# Nanobody variants against a DUF1365 family protein

The target is a DUF1365 family protein from Gammaproteobacteria: MISGIYQGSVRHRRFSPVDHKFTYSLYMLAIDLDETDSVLSQSWVLGHKWFNPLRIKRNDHFKNSALSFKQTVIEQVNTLTDSPLHIEQTRVVMVSQARCFGLYFSPANFYFCYAKNADGHEACQYMLAEVSNTPWNQKHYYLIDLDRTKRNEPLINKKVFHVSPFMQMEMEYRWKITPPKNNLLVHIENWPLHNSPSTGQIDKVFDATVALKKVPITHRNLVKLIMTTPVMTAKIFAGIYWQALKLFIKRVPFIGHPESK

The starting nanobody, numbered sequentially along its chain: ELQLVESGGGLVQAGGSLTVSCAASGFTSSYVLMGWSRQAPGKERELVAGIYRNGYTFYADTVKGRFTISRDNAKNTLYLQMNSLKPEDTAMYYCARKEPGTPSNIDDFDYWGQGTQVTVSG

Structure prediction before any mutation:
Amino acid sequence: MISGIYQGSVRHRRFSPVDHKFTYSLYMLAIDLDETDSVLSQSWVLGHKWFNPLRIKRNDHFKNSALSFKQTVIEQVNTLTDSPLHIEQTRVVMVSQARCFGLYFSPANFYFCYAKNADGHEACQYMLAEVSNTPWNQKHYYLIDLDRTKRNEPLINKKVFHVSPFMQMEMEYRWKITPPKNNLLVHIENWPLHNSPSTGQIDKVFDATVALKKVPITHRNLVKLIMTTPVMTAKIFAGIYWQALKLFIKRVPFIGHPESK
Amino acid sequence: ELQLVESGGGLVQAGGSLTVSCAASGFTSSYVLMGWSRQAPGKERELVAGIYRNGYTFYADTVKGRFTISRDNAKNTLYLQMNSLKPEDTAMYYCARKEPGTPSNIDDFDYWGQGTQVTVSG
């Protein structure tokens, strides 16, 4: 089964305006959207209903619509590329945290799109990154063309948005990605578009590294997961508020949101 | 300023057909996607059909095979041909346009029309 539980760690490092570093354990579910029924049959722990401890709720990702979840992801990708995907020839693997006991917090979700190449072999062509800014709860979508990153060269996206209250508006993102197999790696760096007035140098503002290993989706593994997940969600919320407090104490101003709706 | 005006809505018997249209006026840049969304009473608005600048089309499963989206670039008009209509197709139908720019949810369009009511009886 392509679907799996991916467990490991996230490292966040902020270098400007002040240094902050933290590491925490997390999980993400990788769910092949063609295997959803099979995945949800493994255990009552993971499901669509309010009473499931781990819940995949469509509205946590995309609004309910007449389009299927898989089709919504594909058409979202197709608005961002000149080489559109066709649903009949595309496999989509969603990588996200689930809603755990009614609490949902997933600041970044990833959708890996696999398409057949000319040889008939399936290759991961795109990663759609869904990035949520925490105070504004707005979602932004970035398309990463993985064919050009297969040589481990960083992919650069130049975009302006808030990822958190700690990050500057006019940034570029640099990505290094290993699609989900036995391991998953997503590395993201934020670089300013302009030199810092105080230093005159272009320095990395922030990076984050998600490094996870696959574990099968089984009842036992899902039970183990729910034993740790409410604490992990609370740690993420507490960590974010604690970092905001530290920045306030250090008198680092929050950056306002320049693009509201 | 770009304006989108829908027309052609009305009352139709179940199993019948109806065409709604959307006329665009004003200055326009290129677009990424034009679409038809519908909103039934008490429900959220949902995208049912779309057409990209290159002519590629897609449909929600609930309307696939019954609805056809098309456009006439000379008239700046978008069409939705609705066949084999069912009572559950009763909704306000909105024309919408997404332009290049800020990456947002597929359902978040930059310009919306006022809507045209389609009511399917019987």

All structures and binding outcomes here are computed predictions, not measurements.

## F58W

Binder F58, in CDR2, rests against target L67 and E75. What does a larger aromatic ring do here?

Predicted affinity falls sharply, so the starting design remains the baseline. The variant has no reliable placement on the target; tryptophan may be too bulky for this spot.

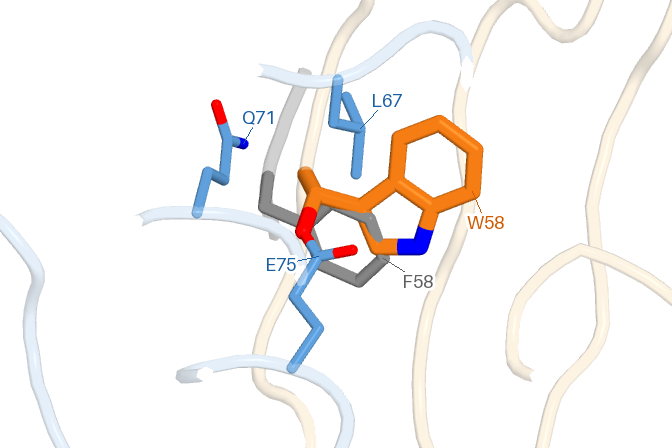
F58W near target L67, Q71 and E75, with the old side chain gray, the new one orange and target residues blue. Only one of the repeated predictions is pictured each time, with dashes for its possible hydrogen bonds; some don't hold up in repeat predictions, and the text doesn't count them.

## Y52E

Binder Y52, in CDR2, lies against target helix residues E75, N78 and T79, hydrogen-bonding to E75's side chain and backbone. How does glutamate compare?

It is predicted to destabilize the complex severely, and the baseline stands. No dependable binding geometry emerges. Glutamate removes the ring and probably puts a negative charge beside the acidic E75.

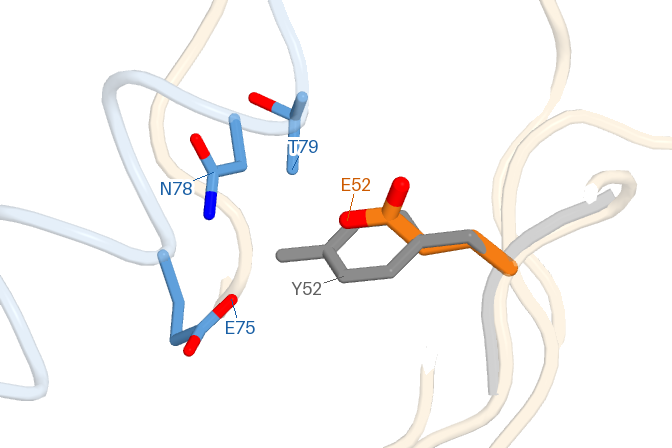
Y52E laid onto the baseline pose, beside target E75, N78 and T79.

## Y56T

Binder Y56, also in CDR2, leans on target loop residue H86. What follows from shrinking it to threonine?

Predicted affinity is about the same, and the baseline keeps tyrosine. Threonine only grazes target P84, suggesting that the ring's contact with H86 contributes little.

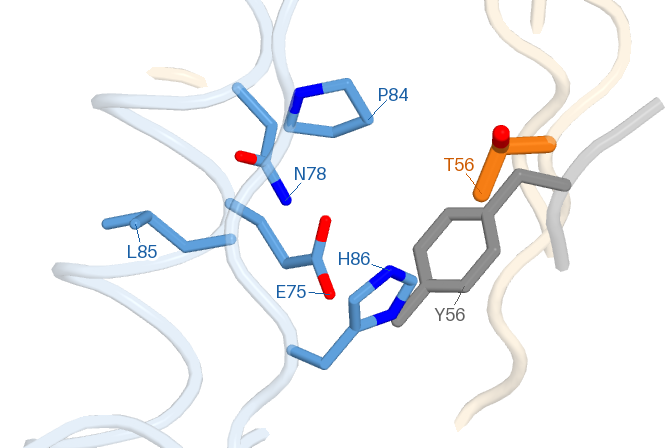
Y56T near target P84, L85 and H86.

## Y52R

What if arginine replaces binder Y52, with its hydrogen bonds to target E75 and its packing along the helix?

The mutation is predicted to impair binding greatly and is dropped. The modelled arrangement is uncertain, even though arginine could in principle pair with E75. Since both charges fail, the site probably depends on tyrosine's flat ring and hydroxyl.

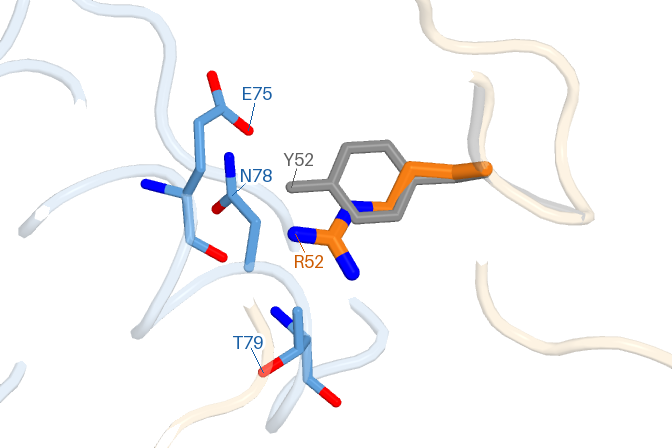
Y52R laid onto the baseline pose, beside target E75, N78 and T79.

## K98Y

Binder K98, in CDR3, only brushes target T79. How does tyrosine fare in its place?

Predicted affinity falls steeply, so lysine stays. The variant cannot be placed with confidence, and the faint original contact does not explain the loss. Lysine may help shape CDR3.

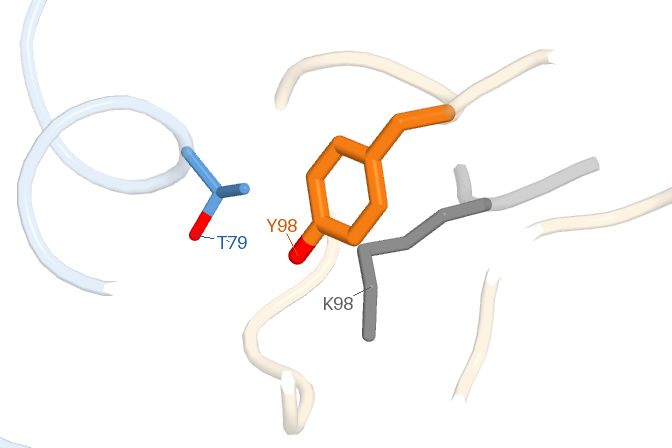
K98Y near target T79.

## T102W and P103V

In the binder's CDR3, T102 skims target H140 and P103 sits against target Y141, both on a strand. What happens with tryptophan at 102 and valine at 103?

Together they are predicted to diminish binding greatly, and neither is kept. No trustworthy pose results. Losing proline could loosen the loop, or tryptophan could crowd the strand; this variant cannot separate those possibilities.

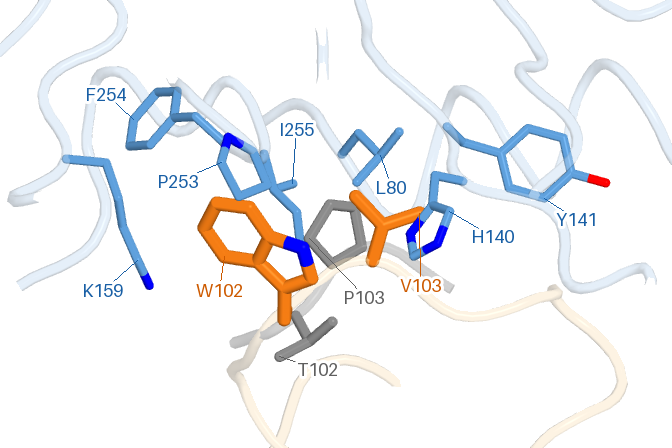
T102W and P103V near target L80, H140 and Y141.

## D107L

Binder D107, in CDR3, makes glancing contact with target loop residues K63 and S65. What comes of exchanging its charge for hydrophobic leucine?

Predicted affinity rises sharply, and D107L enters the baseline. Leucine touches the same residues just as lightly, so the contacts do not explain the gain. Perhaps aspartate pays a price for shedding water here without forming a good salt bridge in return.

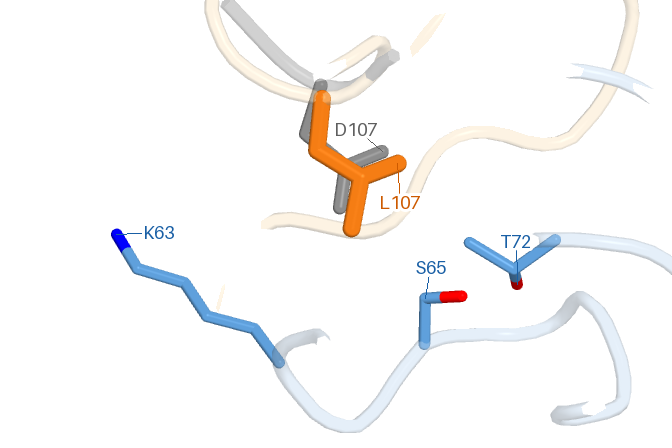
D107L near target K63, S65 and T72.

## S104Q and L107Y

Binder S104 hydrogen-bonds through its backbone to target Q76, while binder L107 grazes target K63 and S65. How does the complex respond to glutamine at 104 and tyrosine at 107?

The pair is predicted to destabilize it severely, so the baseline retains S104 and L107. The binder's position becomes uncertain. Either larger side chain might crowd CDR3 away from the target, but neither is tested alone.

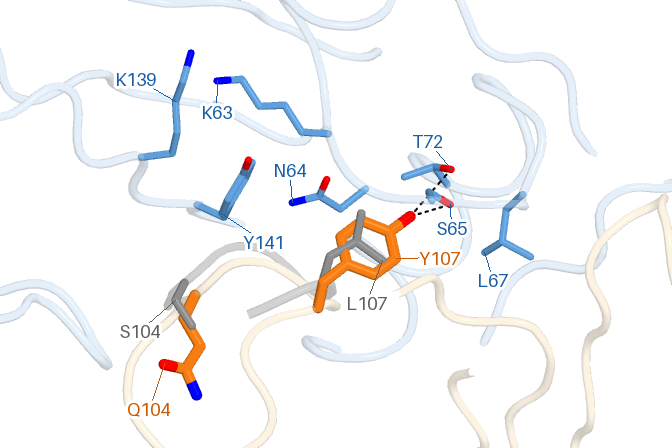
S104Q and L107Y near target K63, S65, K139 and Y141.

## I106H

Binder I106 nestles against target E75, Q76 and T79, and its backbone hydrogen-bonds to Q76. What is the effect of histidine?

A large fall in predicted affinity leaves the baseline as it is. No convincing bound arrangement appears. A flat, polar ring probably fits this stretch of helix less well than a branched aliphatic side chain.

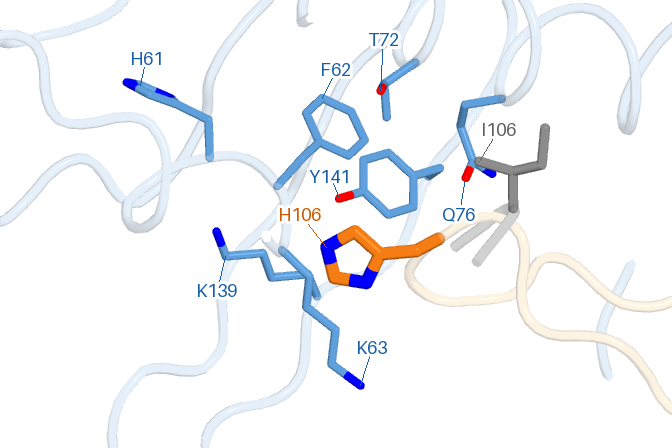
I106H near target F62, T72 and Q76.

## V32Y and G101Y

Binder V32, in CDR1, contacts target T79, whereas G101, in CDR3, has no consistent target partner. What if both become tyrosine?

The variant is predicted to boost binding, and both mutations join the baseline. Y32 makes no lasting target contact. Y101 forms a backbone-to-backbone hydrogen bond with target T79, lies along L80, T81 and D82, and hydrogen-bonds to D82. Binder P103 also shifts its packing from target Y141 to H140. The contacts of Y101 offer a plausible explanation, though neither mutation's contribution is isolated.

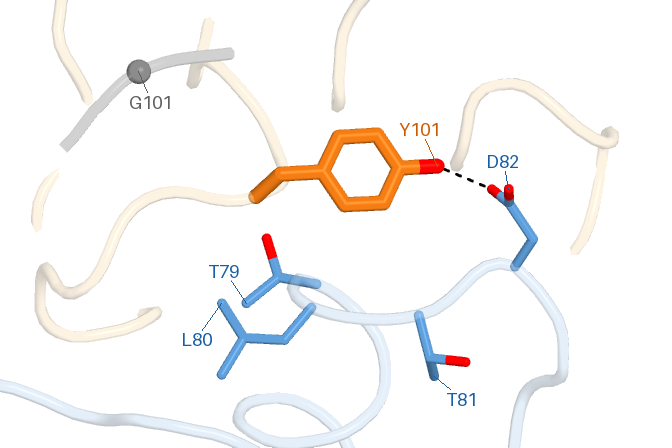
G101Y beside target T79, L80, T81 and D82, with the old binder laid onto the new pose.

## L107F

Binder L107 now lightly touches target K63, S65 and L67. What does phenylalanine change?

Predicted binding holds roughly steady, and leucine stays. The ring settles against target K63, S65, L67 and T72, yet this fuller packing apparently offers no net advantage over a smaller hydrophobic residue.

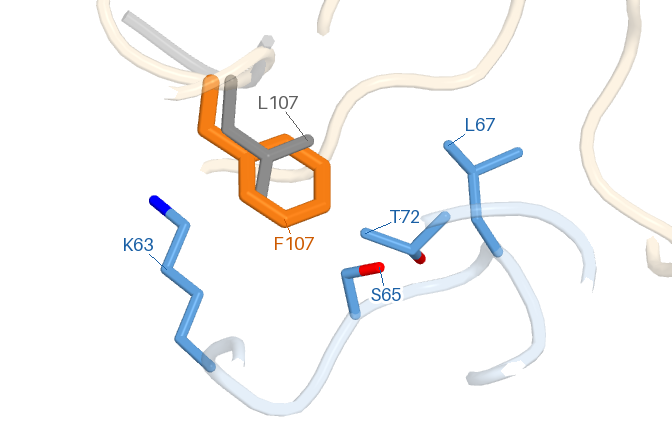
L107F near target K63, S65, L67 and T72.

## Y101R

Binder Y101 covers target L80, T81 and D82, with hydrogen bonds to D82 and the T79 backbone. How does arginine behave here?

Predicted affinity changes little, so the baseline keeps tyrosine. Arginine preserves the backbone bond and the packing against L80 and T81, and forms a salt bridge with D82. The two side chains seem to be comparable ways of engaging this loop.

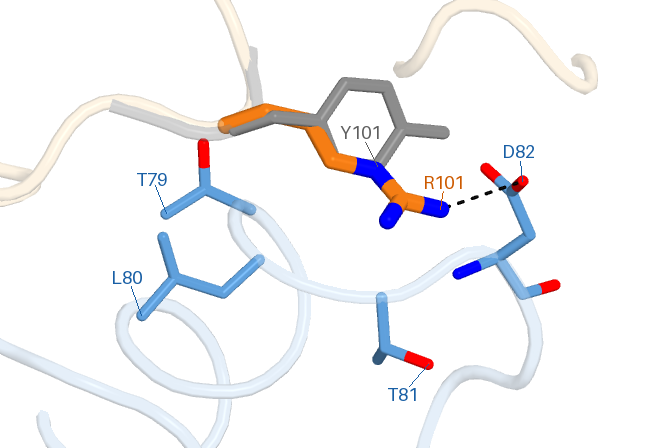
Y101R beside target T79, L80, T81 and D82.

## N105L and L107F

Binder N105 sits against target F62 and Y141 and hydrogen-bonds to Y141; binder L107 skims target K63, S65 and L67. What results from leucine at 105 with phenylalanine at 107?

The combination is predicted to impair binding and is set aside. L105 still meets both aromatic residues but loses the hydrogen bond, while F107 contacts target S65 and T72. Because L107F alone is roughly neutral, the lost bond at 105 is the likelier cause, although the mutations may interact.

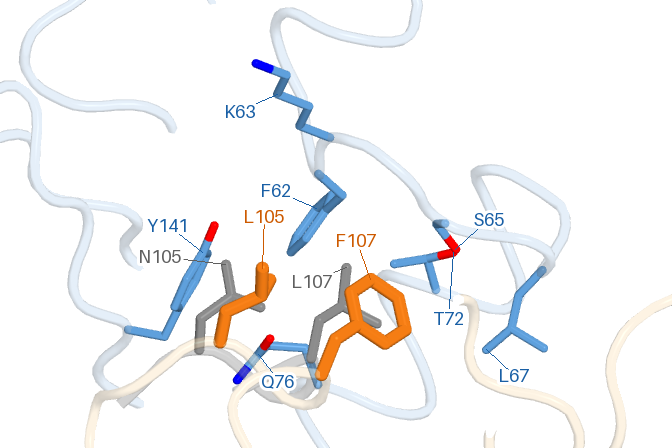
N105L and L107F near target F62, S65, T72 and Y141, with the old binder laid onto the new pose.

## I106L

Binder I106 presses against target E75, Q76 and T79. Does moving its branch point, by switching to leucine, matter?

Predicted affinity stays about level, and isoleucine is retained. Leucine keeps the E75 and Q76 packing and the backbone bond to Q76, but not the T79 packing. Elsewhere, binder Y59 gains a backbone hydrogen bond to target Q71, and binder N105 stops packing against target F62. These changes may offset one another.

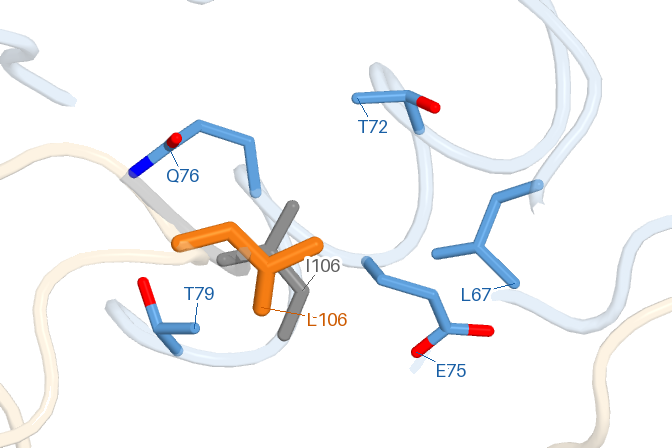
I106L near target E75, Q76 and T79.

## T102F and I106Y

Binder T102 now brushes target L80 and Y141, while I106 lies on target E75, Q76 and T79. What do aromatic rings at both positions bring?

They are predicted to diminish binding sharply, leaving the baseline unchanged. F102 only grazes target L80 and H257. Y106 keeps the backbone bond to target Q76, spreads over S65, L67, T72, E75 and Q76, and hydrogen-bonds to S65, but leaves T79. Binder R53 gains a salt bridge with target D82, while binder A60 and N105 lose their packing against target A66 and F62, respectively. The added bulk may shift the binder unfavorably, though neither mutation can be singled out.

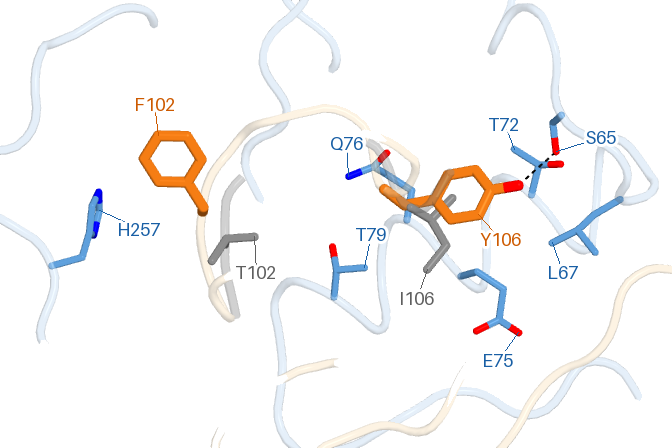
T102F and I106Y near target S65, E75, Q76, T79 and H257.

## The design with V32Y, G101Y and D107L

The best design overall carries these three mutations, and its predicted affinity is far above that of the start: ELQLVESGGGLVQAGGSLTVSCAASGFTSSYYLMGWSRQAPGKERELVAGIYRNGYTFYADTVKGRFTISRDNAKNTLYLQMNSLKPEDTAMYYCARKEPYTPSNILDFDYWGQGTQVTVSG

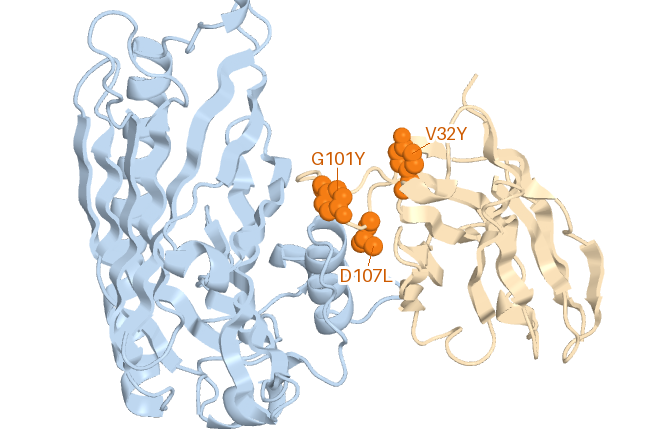
The final complex, with the target pale blue, the binder pale orange and the V32Y, G101Y and D107L side chains as orange spheres.

The predictions favor a binder centered on the target helix around E75, Q76 and T79. On the binder, that means tyrosine at 52 for packing and hydrogen bonding, phenylalanine at 58, and isoleucine or leucine at 106, with the backbones of 104 and 106 bonding to target Q76.

Around this core, they favor tyrosine or arginine at binder 101 to engage target D82, tested only alongside Y32. Leucine or phenylalanine suits 107, and asparagine at 105 probably matters for its hydrogen bond to target Y141. Position 56 tolerates a smaller residue.

The predictions argue against glutamate or arginine at 52, tryptophan at 58, tyrosine at 98, histidine at 106 and aspartate at 107. Paired mutations also suggest caution about replacing P103 or enlarging 102, 104 or 106. Extra contact alone does not reliably raise predicted affinity.